A nanobody against a CRISPR-associated protein from an Ignavibacteriota bacterium

Target sequence: MLINISNNHSSSWQTNQLEMAINKYESIVDFDFPRIDPILSEDEINEISEDYYIKIIPYFSNADRFNAVHLMAEPTFTFCLVSKLLKKGIEVISSTTKGEIKNTKEEGEIEFVKFRKYSNF

Starting nanobody: QVQLQESGGGLVQAGGSLRLSCVASGRSIGDNFSVWFRQAPGKERKFVAAIQGERTFSAESVKGRFTISRDNAKNTVHLQMNSLKPEDTAVYYCHSLNEPTPAKYWGKGTQVTVSS

Predicted starting complex, target first:
């Protein structure tokens, strides 16, 4: 199972990104994208991340082959939620892309490259 | 509780066609994410085609040959397989979500055998 927490709903993903995700994780669920108000405190960020964490856990089964959270959101929320997930042994990934800020028609063709893990080295 | 049952498999000659069905019993699966996988002998289970809402997509290896569709009135997902090749020989599995619950369901599979 892959849980997607990003500003791109999985229905909008490129075919290669979807195929890679489904081959490994078998299914995808999209969570509501967190809107992080700039005025929120660190404690409020922790509360929001805890609410997401509690919602995530029931989706993952010991019978599932691979489970992960695809997380691309506001940096302070992301760090807080990644820290909670990794502490529980839950894999967290991001997407890498190739594409540039271009002044050509091709600037709208950002290509998915791979998933990359959030790691504590 | 949902149960998934695949049907429509069998033996077919290369270039032939088959239509697989996955019927959900119990709760309706509606517009939930549904996927066909296949597993050849001694191989890992691989993605074939998926449907989510109105969007369909398929693995590159079956693009233009296989089409996933949904019949909500019958609580059924279909896989239309055309121009079958010996490489398509596998057990085909149906997989569906049941949102808003975290529950996930698998069928028991249906055998497709393509002879040359």
């Amino acid at each position: 199972m892959l849980i997607n927490i990003s500003n791109n709903h999985s229905s909008s993903w490129q075919t290669n990104q979807l195929e890679m995700a489904i081959n490994k994780y078998e299914s995808i669920v999209d969570f509501d994208f967190p809107r992080i108000d700039p005025i929120l405190s660190e404690d409020e960020i922790n509360e929001i991340s805890e609410d997401y964490y509690i919602k995530i856990i029931p989706y993952f089964s010991n019978a599932d082959r691979f489970n992960a959270v695809h997380l691309m959101a506001e940096p302070t929320f992301t760090f807080c939620l990644v820290s909670k997930l990794l502490k529980k042994g839950i894999e967290v990934i991001s997407s890498t892309t190739k594409g540039e800020i271009k002044n050509t028609k091709e600037e709208g063709e950002i290509e998915f490259v791979k998933f990359r893990k959030y790691s504590n080295f | 509780q949902v149960q998934l049952q695949e049907s429509g498999g069998g033996l077919v000659q290369a270039g032939g066609s088959l239509r697989l069905s996955c019927v959900a019993s119990g709760r309706s699966i509606g517009d939930n994410f549904s996927v066909w996988f296949r597993q050849a002998p001694g191989k890992e289970r691989k993605f074939v085609a998926a449907i989510q809402g109105e969007r369909t997509f398929s693995a590159e290896s079956v693009k233009g040959r296989f089409t996933i569709s949904r019949d909500n009135a019958k609580n059924t997902v279909h896989l239309q397989m055309n121009s079958l090749k010996p490489e398509d020989t596998a057990v085909y599995y149906c997989h569906s979500l049941n949102e808003p619950t975290p529950a996930k369901y698998w069928g028991k599979g249906t055998q497709v055998t393509v002879s040359s």

The starting design met the target with all three CDRs and a stretch of framework. Numbering here is sequential along each chain, not an antibody scheme. All structures and binding outcomes were computed, and none was measured.

The binder's F33, F37, F47 and F57 gathered around the target's helical I22, while Q52 and R55 of CDR2 hydrogen-bonded to the target's S10–W13 segment. Framework E44 and R45 formed salt bridges with target R65 and E26. In CDR3, H95 and L97 met target strand residue S27, P102 rested on target P58 and Y59, and K104 paired with target D64.

1. H95L/L97Y/K104V, all in CDR3, ranked far worse than the starting design, which remained the parent. The substitutions removed side chains that had hydrogen-bonded to target S27 and Y59 and ion-paired with D64. The variant could not be placed reliably, so its new contacts were unknown.

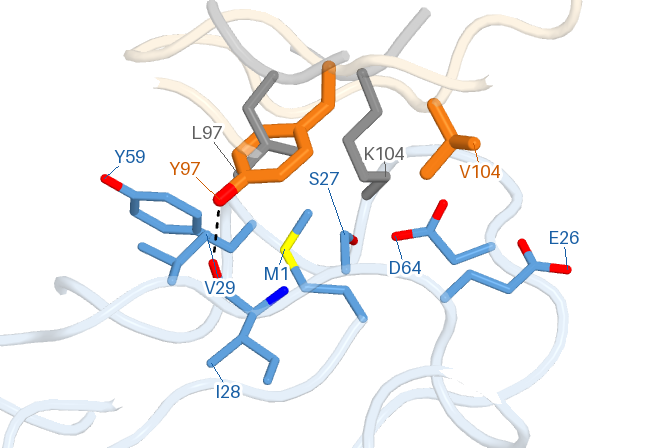
K104V and L97Y near target S27, Y59 and D64, with old side chains gray, new ones orange and target residues blue. These views use one predicted model apiece and draw its polar contacts as dashes; the text follows the consensus of the predictions, so the two can differ.

2. A59R/T101V was predicted to be strongly deleterious. In CDR2, arginine only grazed target E19, as alanine had. V101 in CDR3 gained a backbone hydrogen bond to target Y59, while binder K104 lost its bond to that residue and F33 left target S27. These modest shifts hardly explained so large a drop.

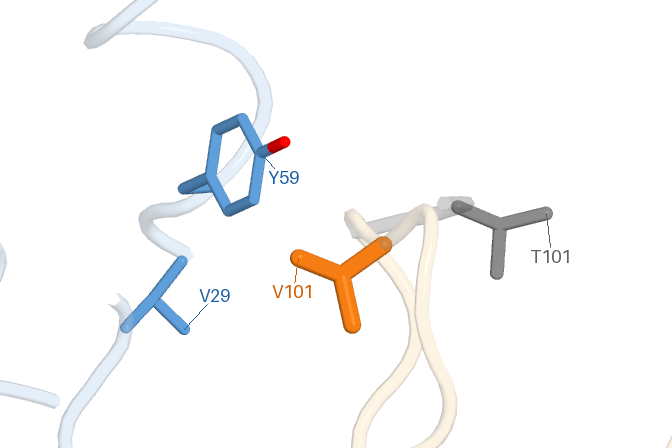
T101V beside target V29 and Y59.

3. E99W/P102I in CDR3 was expected to hurt. The tryptophan found little to bury itself against, merely brushing target Y59. Isoleucine kept the proline's contact with Y59 but not with P58, and binder H95 lost its hydrogen bond to target S27.

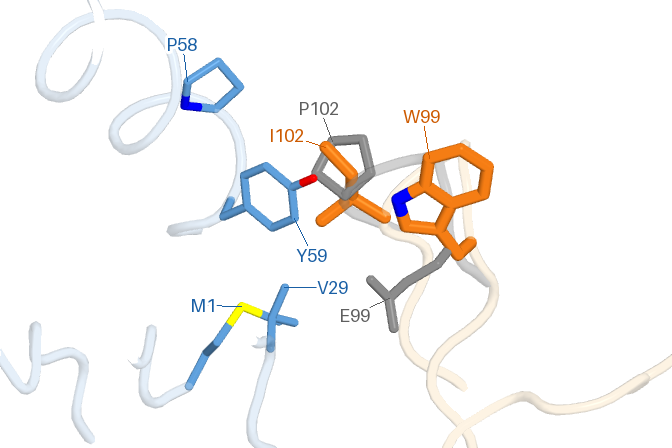
P102I and E99W with target V29, P58 and Y59.

4. R55L in CDR2 was predicted to be neutral, and the parent was kept. Leucine could not reproduce the arginine's hydrogen bonds to the backbone of target S11 and W13, and binder E44 lost its salt bridge. Those interactions were apparently dispensable, or offset by new packing of binder F57 and L97 against target S11 and M1, respectively.

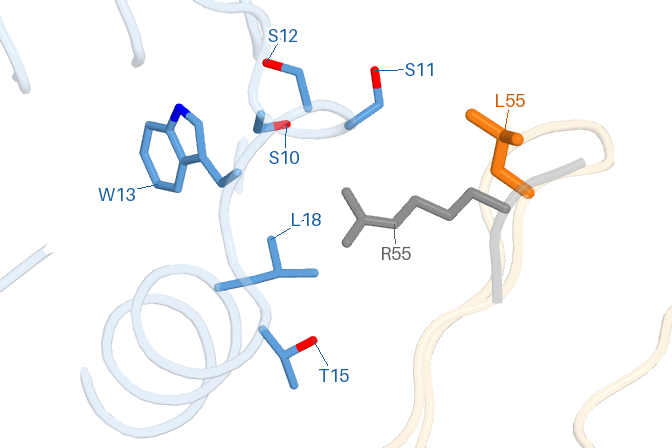
R55L next to target S11 and W13.

5. S58H/P102I/K104H ranked much worse. H58 stayed at the fringe of CDR2's contact, and I102 covered target P58 and Y59 as proline had. H104 still reached target M1 and Y59, but the salt bridge to D64 was gone, plausibly because histidine is shorter and mostly uncharged. Binder F57 also slipped off target I22.

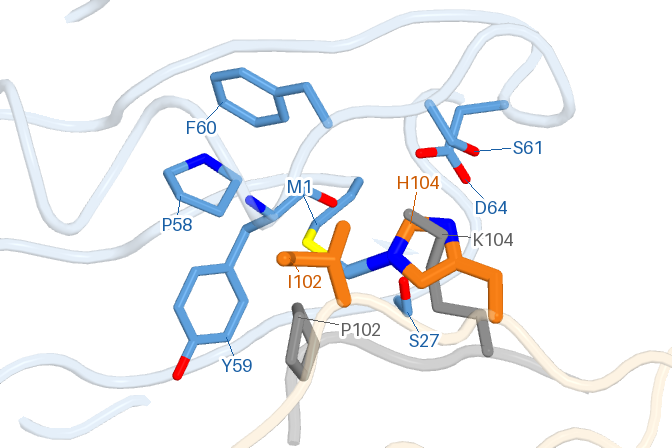
K104H and P102I among target M1, P58, Y59 and D64.

6. P102Q/K104S was predicted to be severely damaging. No trustworthy pose emerged to show the new contacts. Giving up both a nonpolar ring against target P58 and Y59 and the charge facing D64 may have loosened this end of CDR3.

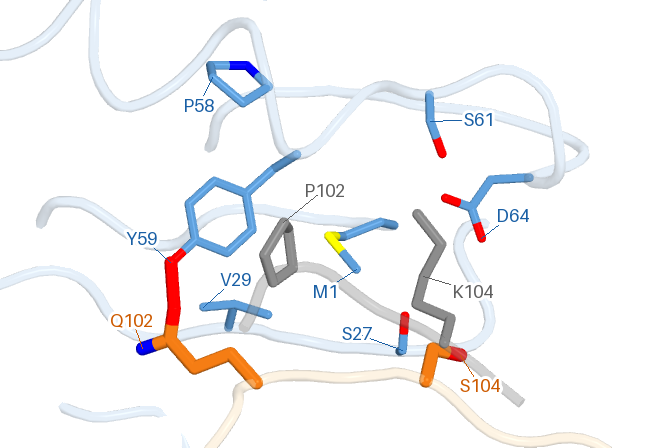
K104S and P102Q near target P58, Y59 and D64.

7. F33H/F57V ranked worse. In CDR1, histidine preserved the contacts with target I22 and S27. In CDR2, valine touched target T15 instead of L18 and I22, suggesting that it was too small to cover the helix's hydrophobic face, although its effect was not isolated.

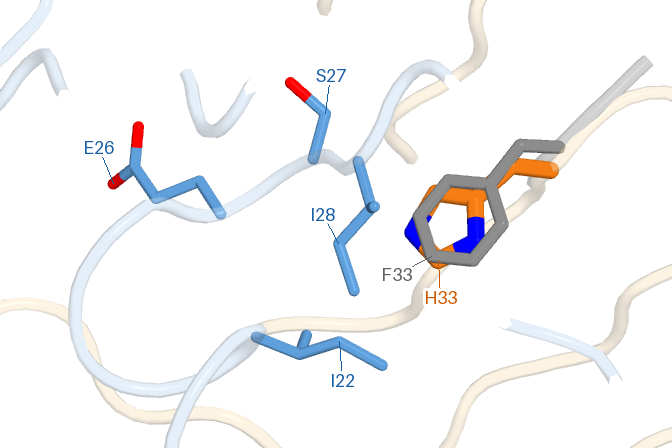
F33H with target I22 and S27.

8. H95R/K104Y was predicted to be deleterious. Arginine lost the histidine's hydrogen bond to target S27, and tyrosine made no persistent contact where lysine had engaged target M1, Y59 and D64. Binder F47 also lost its backbone hydrogen bond to target N23.

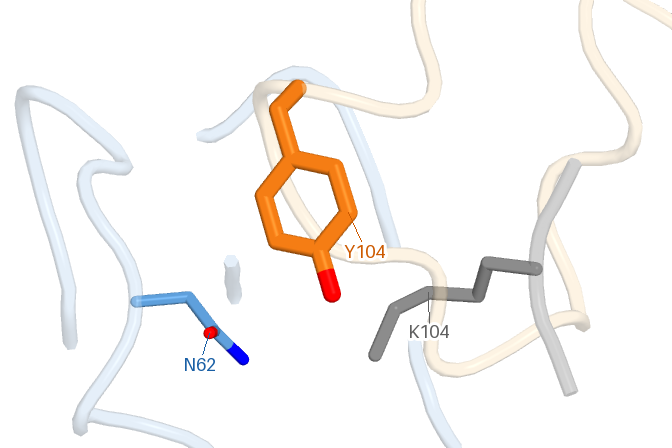
K104Y near target N62, with the old binder overlaid on the new pose.

9. L97V/K104H was expected to hurt badly. The shorter valine scarcely reached target S27, and histidine replaced the salt bridge to target D64 with a hydrogen bond. Reduced coverage of the strand and the missing charge could both have contributed.

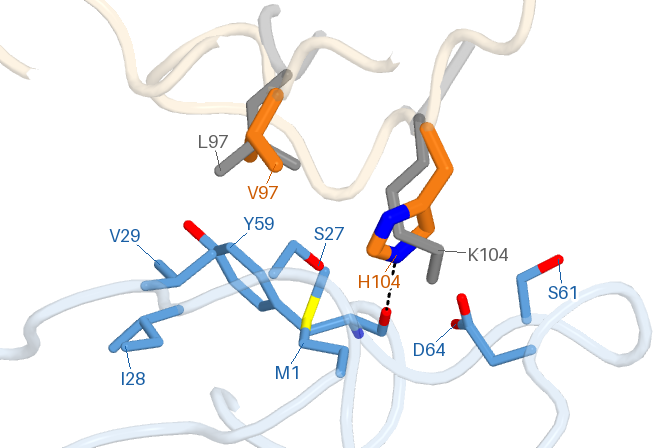
K104H and L97V with target M1, S27, V29 and D64.

10. L97Y/T101S ranked below the parent. This came despite tyrosine extending the leucine's contact from target S27 to I28 and hydrogen-bonding to the I28 backbone. S101 stayed marginal, as threonine had been. Binder E99 now lay close to the like-charged target D30, and binder P102 left target P58, either of which might have outweighed the gain.

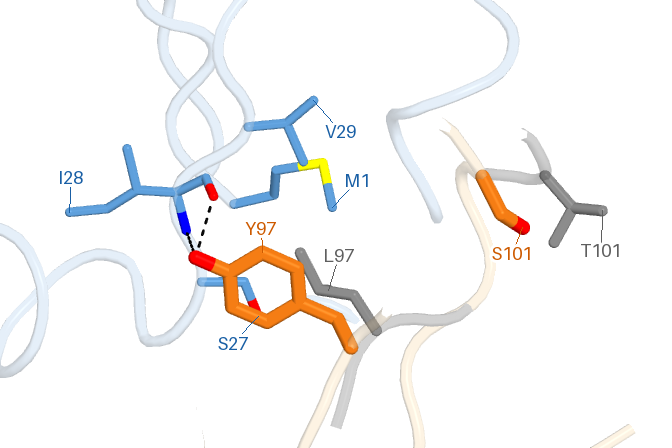
L97Y and T101S near target S27, I28 and V29.

11. F57W was predicted to be beneficial and became the new parent. Phenylalanine had lain against target L18 and I22, whereas tryptophan spanned S11, T15 and L18 and hydrogen-bonded to the W13 backbone. An indole offers both a broad ring and an NH donor, which probably suited this mixed surface. Binder F33 shifted toward target S10, L18 and I28, and H95 lost its bond to target S27, suggesting that this bond was not essential.

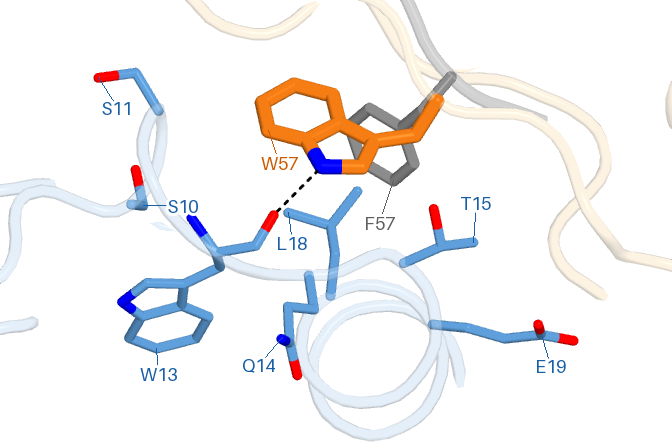
F57W against target S11, W13, T15 and L18.

12. F33Y/L97F/P100K ranked better still and was carried forward. Y33 added a hydroxyl and hydrogen-bonded to target S10 and the S11 backbone. F97 reached beyond target S27 to I22 and I28, bridging helix and strand, while K100, replacing a proline with no lasting contact, skimmed V29 and Y59. The backbone of binder E99 now paired with that of target D30, and H95 bonded to the backbone of target E26. Credit could not be divided among the substitutions.

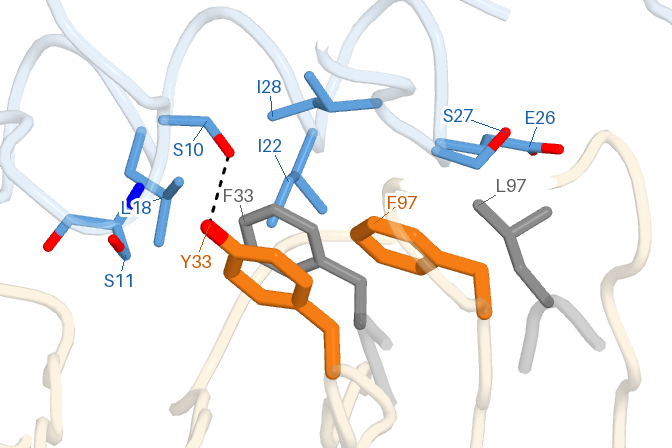
F33Y and L97F with target S10, S11, I22, S27 and I28.

13. P102V was predicted to be tolerated, with no clear gain, and was not kept. Valine sat against target Y59 as proline had, so the proline ring itself seemed unnecessary.

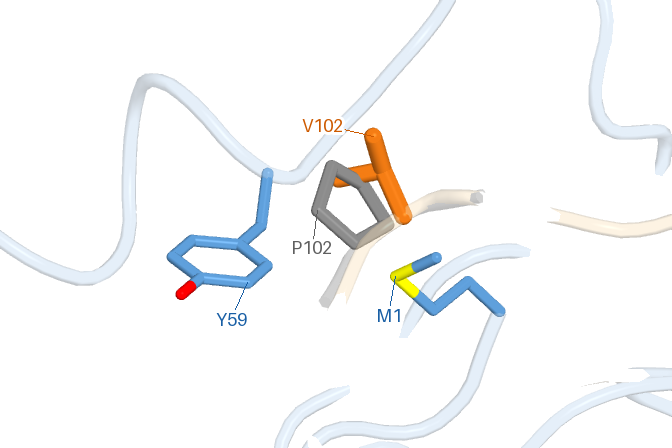
P102V beside target M1 and Y59.

14. Q52F/E99S was expected to help, and this variant became the parent. Q52 had by now only a glancing contact with target S11, whereas phenylalanine lay against both H9 and S11. Serine kept the backbone pairing with target D30 while removing a negative charge beside it, and binder K100 gained a backbone hydrogen bond to target Y59. Better packing, less repulsion or both may have been responsible.

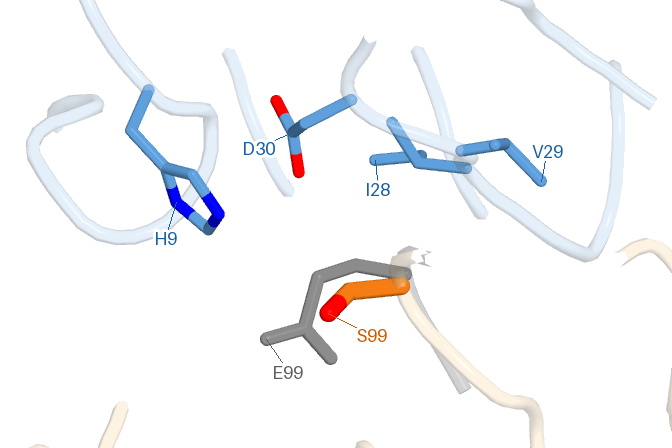
E99S near target V29 and D30.

15. K100E/T101S/P102G ranked about level with the parent, which stayed. The backbone hydrogen bond from position 100 to target Y59 survived the charge reversal, S101 remained peripheral, and glycine gave up most of the proline's contact with Y59. Side-chain identity seemed to matter little at this part of the loop.

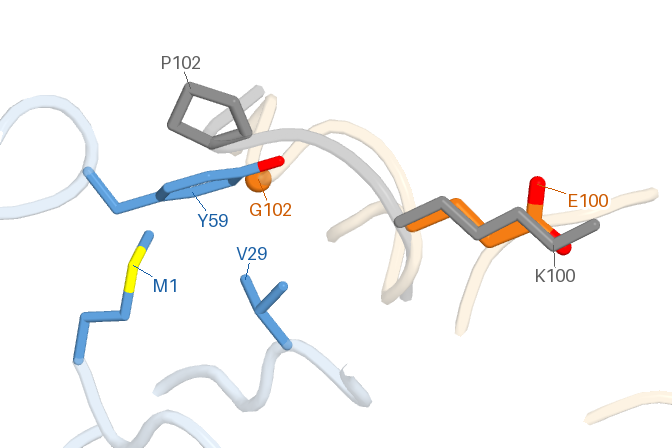
P102G and K100E with target M1, V29 and Y59.

16. A50Y/N98R/P102V was predicted to be damaging and was dropped. Tyrosine in CDR2 covered target T15, L18 and I22, where alanine had only grazed L18. However, binder W57 lost its hold on target S11 and W13, and F52 left target H9, suggesting that the added ring crowded its neighbours. R98 stayed marginal, and V102 again met target Y59.

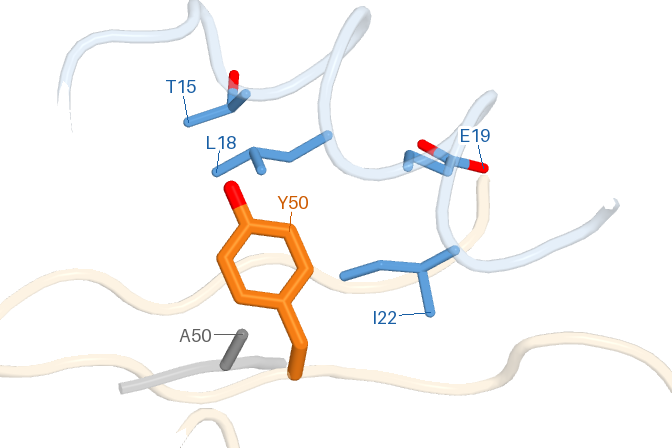
A50Y against target T15, L18 and I22.

The best design was variant 14, carrying F33Y/Q52F/F57W/L97F/E99S/P100K. It ranked far better than the start, with a confidently predicted interface.

Final nanobody: QVQLQESGGGLVQAGGSLRLSCVASGRSIGDNYSVWFRQAPGKERKFVAAIFGERTWSAESVKGRFTISRDNAKNTVHLQMNSLKPEDTAVYYCHSFNSKTPAKYWGKGTQVTVSS

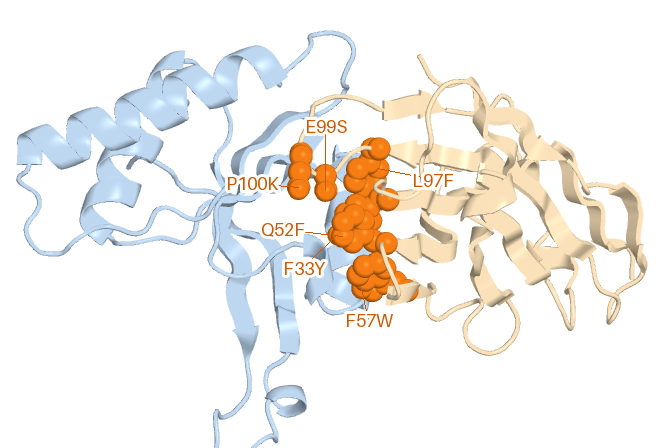
The final complex, with the target pale blue, the binder pale orange and side chains that differ from the start as orange spheres.

Against this target, the predictions favored aromatic coverage of the surface from H9 to I28, with hydrogen-bond donors where backbone was available. The clearest case was binder W57, spanning target S11 to L18. Binder Y33 at target S10, F52 at H9 and F97 across I22 and I28 also belonged to improved variants, though none was tested alone. Framework F37 and F47 completed the cover over target I22.

In CDR3, the predictions favored a small, uncharged residue at 99 beside target D30, and lysine at 104 opposite target D64. Every variant replacing K104 ranked worse, although each carried other substitutions. Binder positions 55 and 100–102 accepted some changes without benefit. The changes to avoid, all inferred from combined substitutions, were losing the charge at 104, shrinking 57 or 97, and adding bulk at 50, where new contacts came with the loss of those made by F52 and W57.